# Substitutions in a minibinder against a flavodoxin family protein

The target is a flavodoxin family protein from a candidate division WOR-3 bacterium.

Target sequence: MKEVLALIGSARKEGNTAVLVDKILAGIREKNKKVKIYKYFLHELKINPCQSCYFCVDNSGCQQKDDMAKIYRLLKRIDFLIIGSPIYMNYVSAQTKLFIDRLFPYIHPKAPKVNKDLKAVLVITYGWEKPDIYDEVIKDIKRVLKWHKINVVKTIKGFGYQYKKTEVLEDEKLLKKAYSLGLMLSRL

Starting binder: SPEPIVLTPAELAEQKEELYNIFADDPSDDPEDEQNFLDFIKSLGLTEEDTEELMAYMLEILAQ

Modelled complex:
Amino acid sequence: MKEVLALIGSARKEGNTAVLVDKILAGIREKNKKVKIYKYFLHELKINPCQSCYFCVDNSGCQQKDDMAKIYRLLKRIDFLIIGSPIYMNYVSAQTKLFIDRLFPYIHPKAPKVNKDLKAVLVITYGWEKPDIYDEVIKDIKRVLKWHKINVVKTIKGFGYQYKKTEVLEDEKLLKKAYSLGLMLSRL
Amino acid sequence: SPEPIVLTPAELAEQKEELYNIFADDPSDDPEDEQNFLDFIKSLGLTEEDTEELMAYMLEILAQ
Repeated sequence: MKEVLALIGSARKEGNTAVLVDKILAGIREKNKKVKIYKYFLHELKINPCQSCYFCVDNSGCQQKDDMAKIYRLLKRIDFLIIGSPIYMNYVSAQTKLFIDRLFPYIHPKAPKVNKDLKAVLVITYGWEKPDIYDEVIKDIKRVLKWHKINVVKTIKGFGYQYKKTEVLEDEKLLKKAYSLGLMLSRL
Repeated sequence: SPEPIVLTPAELAEQKEELYNIFADDPSDDPEDEQNFLDFIKSLGLTEEDTEELMAYMLEILAQ
């Protein structure tokens, strides 16, 4: 049975980021009717910042008792990870950065590992019309994820959305791209 | 090892259409994403012929 974790770093449940993530998931479900999907909006999870305590250096994982505990368990077994975030102030959202910071336990040799066959997708949304304006930010995020053995196989960029509601719903080519990615991912 | 998945011609054409939808006119220029996706295609359990055809088609799309 395939398992998918989708983490959405936007609070807008009907916003462009969420719509694109949901379209990927729709493609996965179409091809694999028995897929198990875990979808979370990060702002609804109780994820505290990393406290720099270094407990995880000599122990099995982080000692904090918050909602990252279920995410750590999922990362050990899921087949697909989808991370969706808008760009706020030249970087991912604050709640997305909290999640990324809490991956610190995986960098240590004694730490538990993510599923070795894990495949990841980034969904990045922004208002500027220049498609590559945040490519360095995206590359930095990919580098951090790779440190934690999370290899990104595709980034979906939704751009040019200038404070308007859910403009991605009218971007038929981008929606088809997201859906087709989901169809292709589910072939495993 | 398990038997490879054999696609019908129609199924192969569908996979090629999905590759086109994913990669045509894509503003991404990161070679690492391209290689990671090629490695993903290799992991699908298809025949060697179908795997090579899908990978070649993906690269053809990216060259446009």

Every structure and every effect on binding described here is a computed prediction, not a measurement.

## E34D + D50N

What verdict describes the effect of E34D + D50N on binding?

Prediction: Improvement. This mutant becomes the incumbent, the design to beat. Neither position touches the target steadily, before or after. Elsewhere, the binder's Ser28 gains packing and a backbone hydrogen bond with target Lys157, which binder Pro27 lets go. How the substitutions help is unclear.

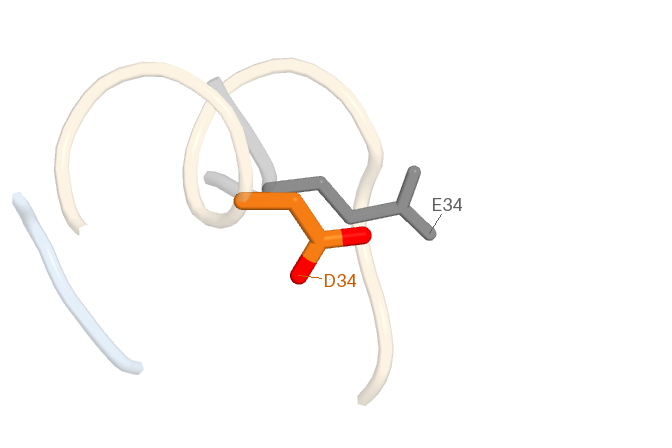
E34D, with the old side chain gray and the new one orange; target residues, blue in the close-ups, are too distant to appear. The close-ups each come from a single predicted structure, whose polar contacts are dashed; the text counts only contacts that most of the models share.

## I22E + D33A

Is I22E + D33A going to bind the target worse?

Prediction: Yes, far worse, with no reliable pose. In the incumbent, Ile22 sits against target Lys154, Ser180, Leu181 and Met184, while Asp33 forms a salt bridge with target Lys142 and hydrogen-bonds to Thr155. Pushing a charge into a greasy site could be costly, as could removing that polar anchor.

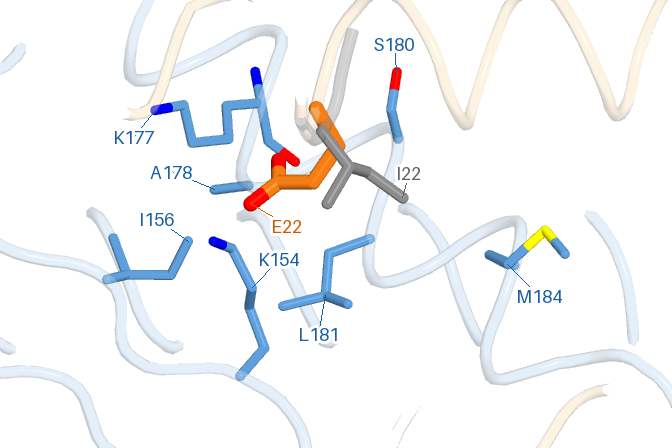
I22E laid onto the incumbent's pose, near target Lys154, Leu181 and Met184.

## P27G + F37Q

In which direction does P27G + F37Q push binding?

Prediction: Steeply downward. The binder's loop residue Pro27 rests on target Pro131 and Phe159, whereas glycine makes no lasting contact. In binder helix 2, Phe37 covers target Val153, Leu181 and Met184; glutamine offers only a hydrogen bond to the Val153 backbone. Both substitutions give up nonpolar packing, the likely cost.

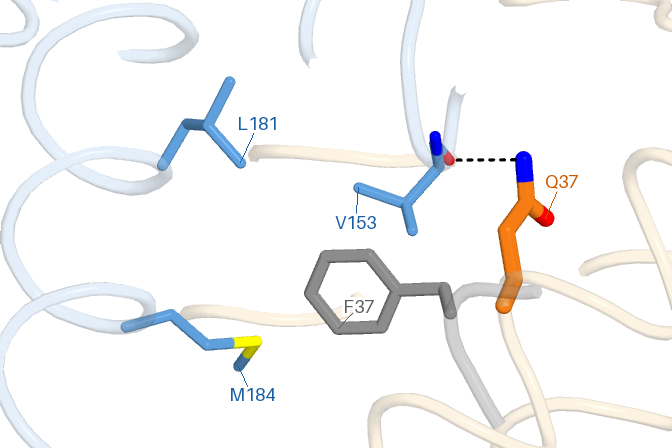
F37Q beside target Val153, Leu181 and Met184.

## L7Y + L44I

Is binding worse or better with L7Y + L44I?

Prediction: Neither; it is about the same, and the incumbent stays. Binder position 7 only grazes target Arg187 as leucine or tyrosine. At the binder's position 44, isoleucine leans on Arg187 as leucine does, so the contacts here hardly change.

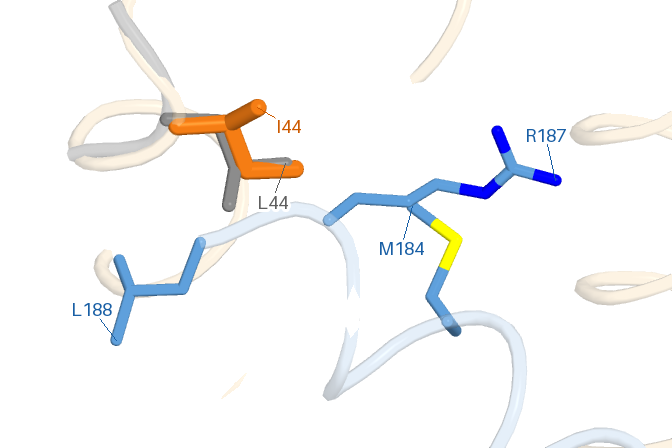
L44I with target Met184, Arg187 and Leu188.

## E18N + N21D + D30G + L44K

Does E18N + N21D + D30G + L44K do anything to binding?

Prediction: Not really, and it is not kept. The binder's Asn18 loses glutamate's hydrogen bond to target Ser180, while Asp21 preserves asparagine's. Gly30 gives up a salt bridge to target Lys142. Binder Lys44 trades packing on target Arg187 for hydrogen bonds to the backbone of Met184 and Arg187, and binder Asp29 pairs with target Lys154. Gains and losses may cancel.

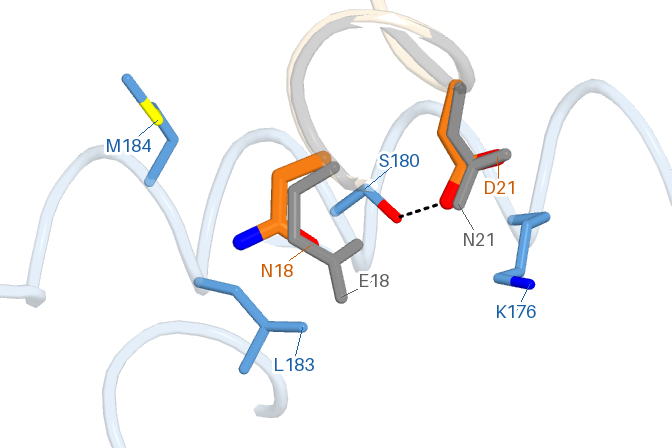
N21D and E18N near target Lys176, Ser180, Leu183 and Met184.

## D30N + I41M

How does D30N + I41M alter the interaction with the target?

Prediction: It is diminished. Neutral Asn30 in the binder's loop cannot keep the salt bridge to target Lys142, while binder Met41 presses on target Met184, which isoleucine only brushes. The previous mutant loses the same bridge at no net cost, so that loss alone is an uncertain explanation.

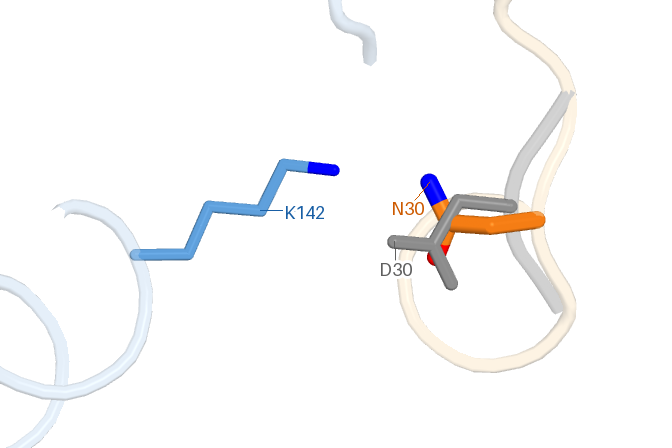
D30N beside target Lys142.

## E18N + L19E + F23A + D30S

What does E18N + L19E + F23A + D30S mean for binding?

Prediction: Decline. It is a large one, leaving no dependable pose. In the incumbent's helix 1, Leu19 lies on target Met184 and Phe23 on Lys154. The substitutions at 18 and 30 resemble ones tolerated earlier, so suspicion falls on charging Leu19 and shrinking Phe23, though neither is tested alone.

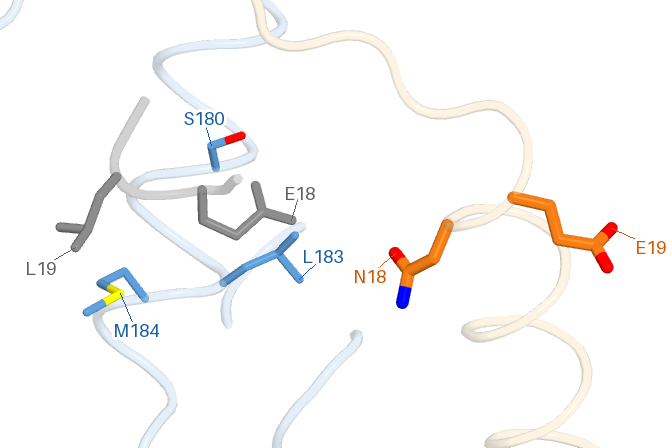
E18N and L19E laid onto the incumbent's pose, near target Ser180, Leu183 and Met184.

## I22S + F23E + F37Y + L44Q

Will I22S + F23E + F37Y + L44Q bind the target worse?

Prediction: Yes, much worse, and the binder finds no convincing placement. Every substitution adds polarity to a packing residue. The binder's Ile22 and Phe37 share target Leu181 and Met184, a patch probably ill suited to hydroxyl groups, but the blame cannot be divided.

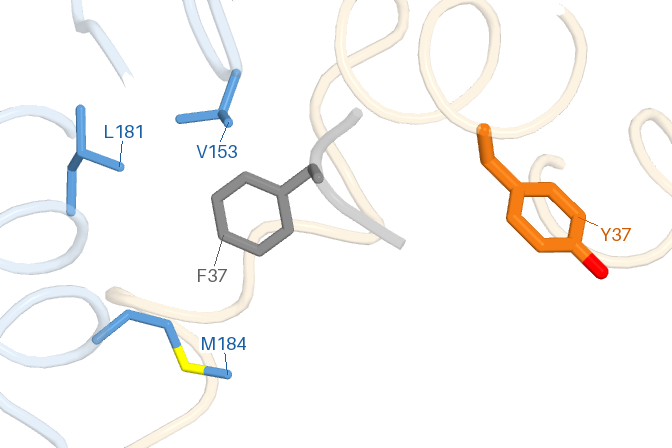
F37Y laid onto the incumbent's pose, facing target Val153, Leu181 and Met184.

## I5V + F23W

Which way does I5V + F23W move binding?

Prediction: Downward. Binder Trp23 lies against target Lys154 as phenylalanine does, so the larger ring gains no new partner. Binder Val5 loses isoleucine's faint touch on target Arg187 and Leu188, and binder Ser28 drops its hydrogen bond to target Lys157. These small shifts point to no clear cause.

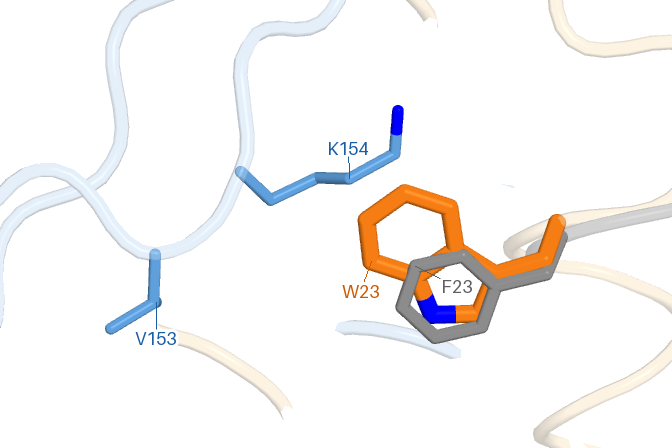
F23W next to target Val153 and Lys154.

## Q15M + D29N + T47V + L59R

Is binding worse or better with Q15M + D29N + T47V + L59R?

Prediction: Better, and this mutant becomes the incumbent. In binder helix 1, Met15 keeps glutamine's contact with target Arg187 and also reaches Met184, plausibly extending the nonpolar seam. Binder Asn29 hydrogen-bonds to target Lys154, which aspartate scarcely meets. Binder positions 47 and 59 stay off the interface. The credit belongs to the set.

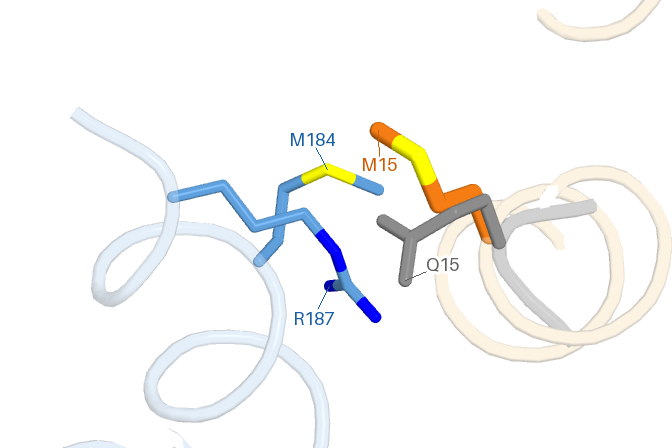
Q15M against target Met184 and Arg187.

## E18V + F23D

Does E18V + F23D affect binding at all?

Prediction: Yes, it weakens it greatly. The incumbent's Glu18 now forms a salt bridge with target Arg187, which valine exchanges for packing on Ser180 and Met184. Binder Asp23 replaces ring packing on target Lys154 with a salt bridge, but binder Asp26 loses its own bridge to that lysine. The new charge may merely displace an existing partner.

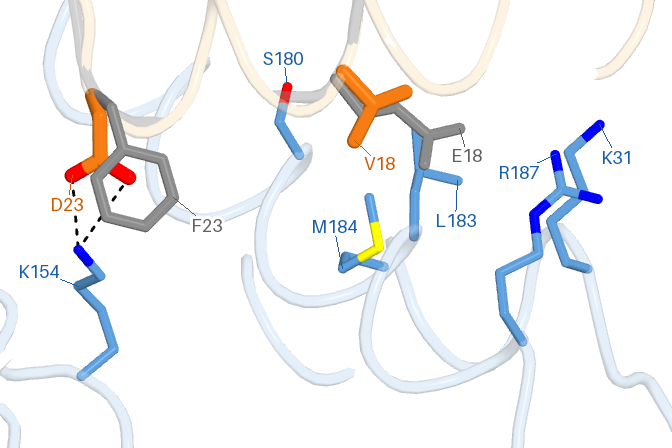
E18V and F23D with target Lys154, Ser180, Leu183, Met184 and Arg187.

## E32D + F40T

How does E32D + F40T change the interaction?

Prediction: It is diminished. In binder helix 2, Phe40 spans target Phe80, Lys119, Met184, Leu185 and Leu188; little threonine retains only Lys119 and Leu188. The shorter Asp32 also loses glutamate's salt bridge to target Lys146. Either loss could matter.

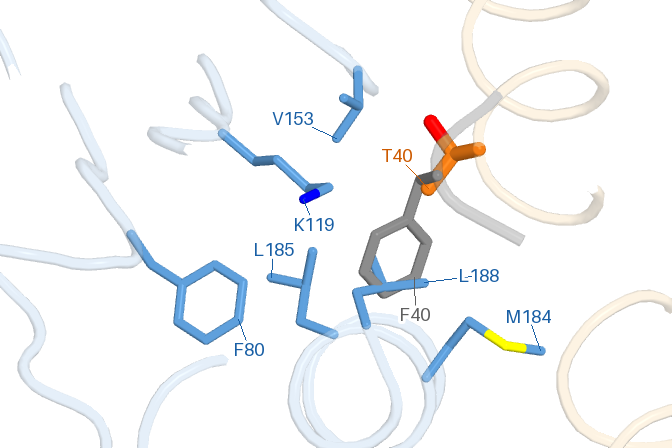
F40T among target Phe80, Lys119, Met184, Leu185 and Leu188.

## E18L + D25W + F37I + F40Y

Which verdict captures the effect of E18L + D25W + F37I + F40Y on binding?

Prediction: Decline. The drop is severe, and no credible pose emerges. The binder gives up the acids that pair with target Arg187 and Lys173, and both its phenylalanines beside target Met184 change. Keeping those positions largely hydrophobic appears insufficient in this combination.

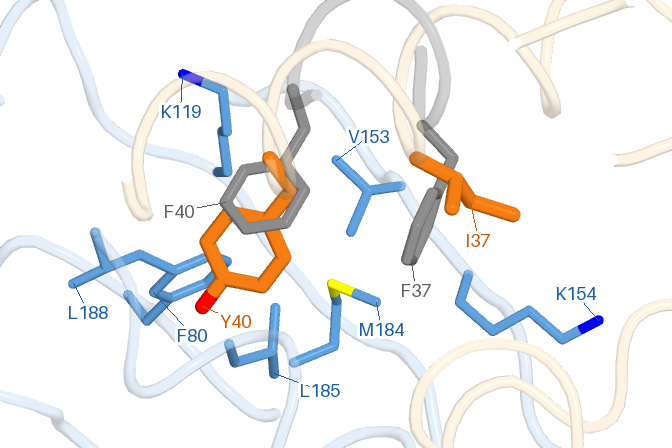
F40Y and F37I laid onto the incumbent's pose, near target Phe80, Val153, Met184 and Leu185.

## E18T + I22M + E32W + L44Q

Is E18T + I22M + E32W + L44Q going to bind worse?

Prediction: Yes, far worse. The binder's Thr18 and Trp32 forfeit salt bridges to target Arg187 and Lys146. Binder Met22 gains target Met184 but leaves Lys154, and binder Gln44 shifts from target Arg187 to Leu188. The new packing seemingly cannot repay the lost contacts.

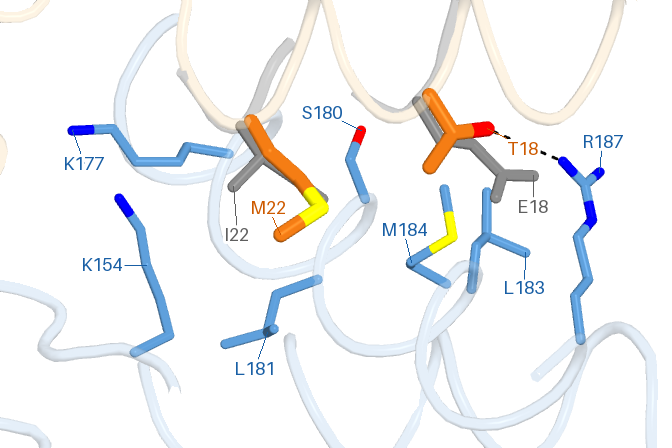
I22M and E18T near target Lys154, Ser180, Leu181, Met184 and Arg187.

## Y20D + E32D

In which direction does Y20D + E32D push binding?

Prediction: Upward, making this mutant the incumbent. Binder position 20 has no steady target contact either way, and Asp32 surrenders the bridge to target Lys146. Elsewhere, binder Ile22 regains target Met184, and the binder's Glu18 and Ala24 add backbone-mediated hydrogen bonds to target Met184 and Lys177, respectively. The benefit may be indirect. Since E32D is tolerated here, F40T becomes the likelier culprit in their earlier pairing.

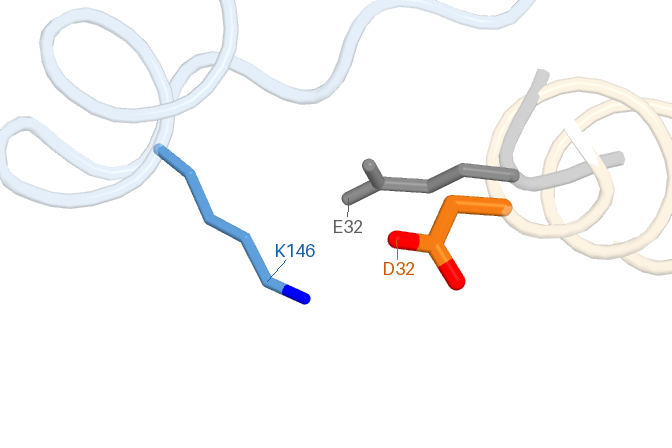
E32D and target Lys146.

## E18Y + I22V + D33P + L44K

Is binding worse or better with E18Y + I22V + D33P + L44K?

Prediction: Much worse, and the pose shifts. The binder's Tyr18 loses the bridge to target Arg187, and the smaller Val22 no longer reaches target Met184. Pro33 abandons target Lys142 and Thr155 and may distort binder helix 2. Binder Lys44, tolerated in an earlier mutant, now lies near the like charge of target Lys2.

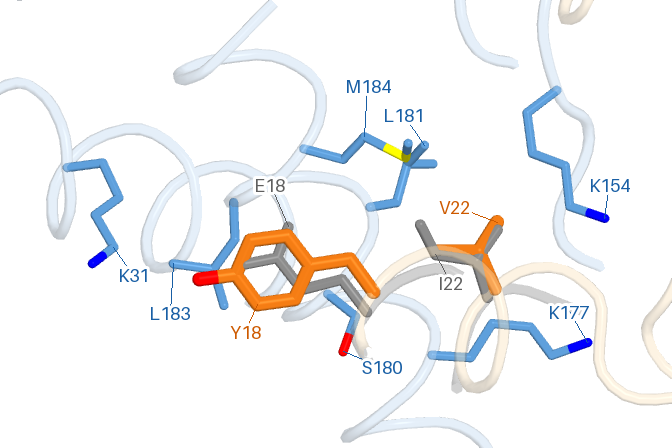
I22V and E18Y near target Lys154, Lys177, Leu181, Leu183 and Met184.

## The resulting design

The best design overall is the Y20D + E32D mutant, which also carries E34D + D50N and Q15M + D29N + T47V + L59R. It is predicted to bind far better than the start, with a confidently modelled interface.

Final binder: SPEPIVLTPAELAEMKEELDNIFADDPSNDPDDDQNFLDFIKSLGLVEENTEELMAYMREILAQ

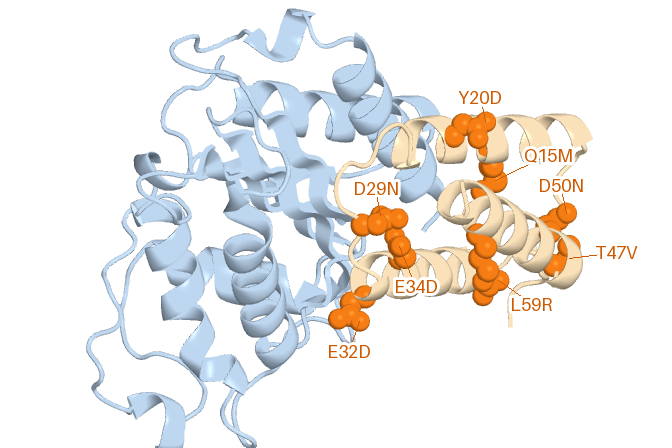
The whole final complex, with the target pale blue, the binder pale orange and side chains that differ from the start as orange spheres.

## What this target wants

The predictions favor a nonpolar core over target Val153, Leu181, Met184, Leu185 and Leu188, supplied by the binder's Met15, Leu19, Ile22, Phe37, Phe40 and Leu44, with Phe23 lying along target Lys154. Every mutant altering binder position 19, 22, 23, 37 or 40 fares worse, though always with other substitutions present. Position 44 looks more forgiving.

Around that core, they favor acids facing the target's positive charges: binder Glu18 to Arg187, Asp25 to Lys173, Asp26 to Lys154, and Asp30 and Asp33 to Lys142. The bridge to target Lys146 appears dispensable. The predictions argue against shrinking the core residues or making them polar, against trading the rim's acids for hydrophobic side chains, and against proline at binder position 33.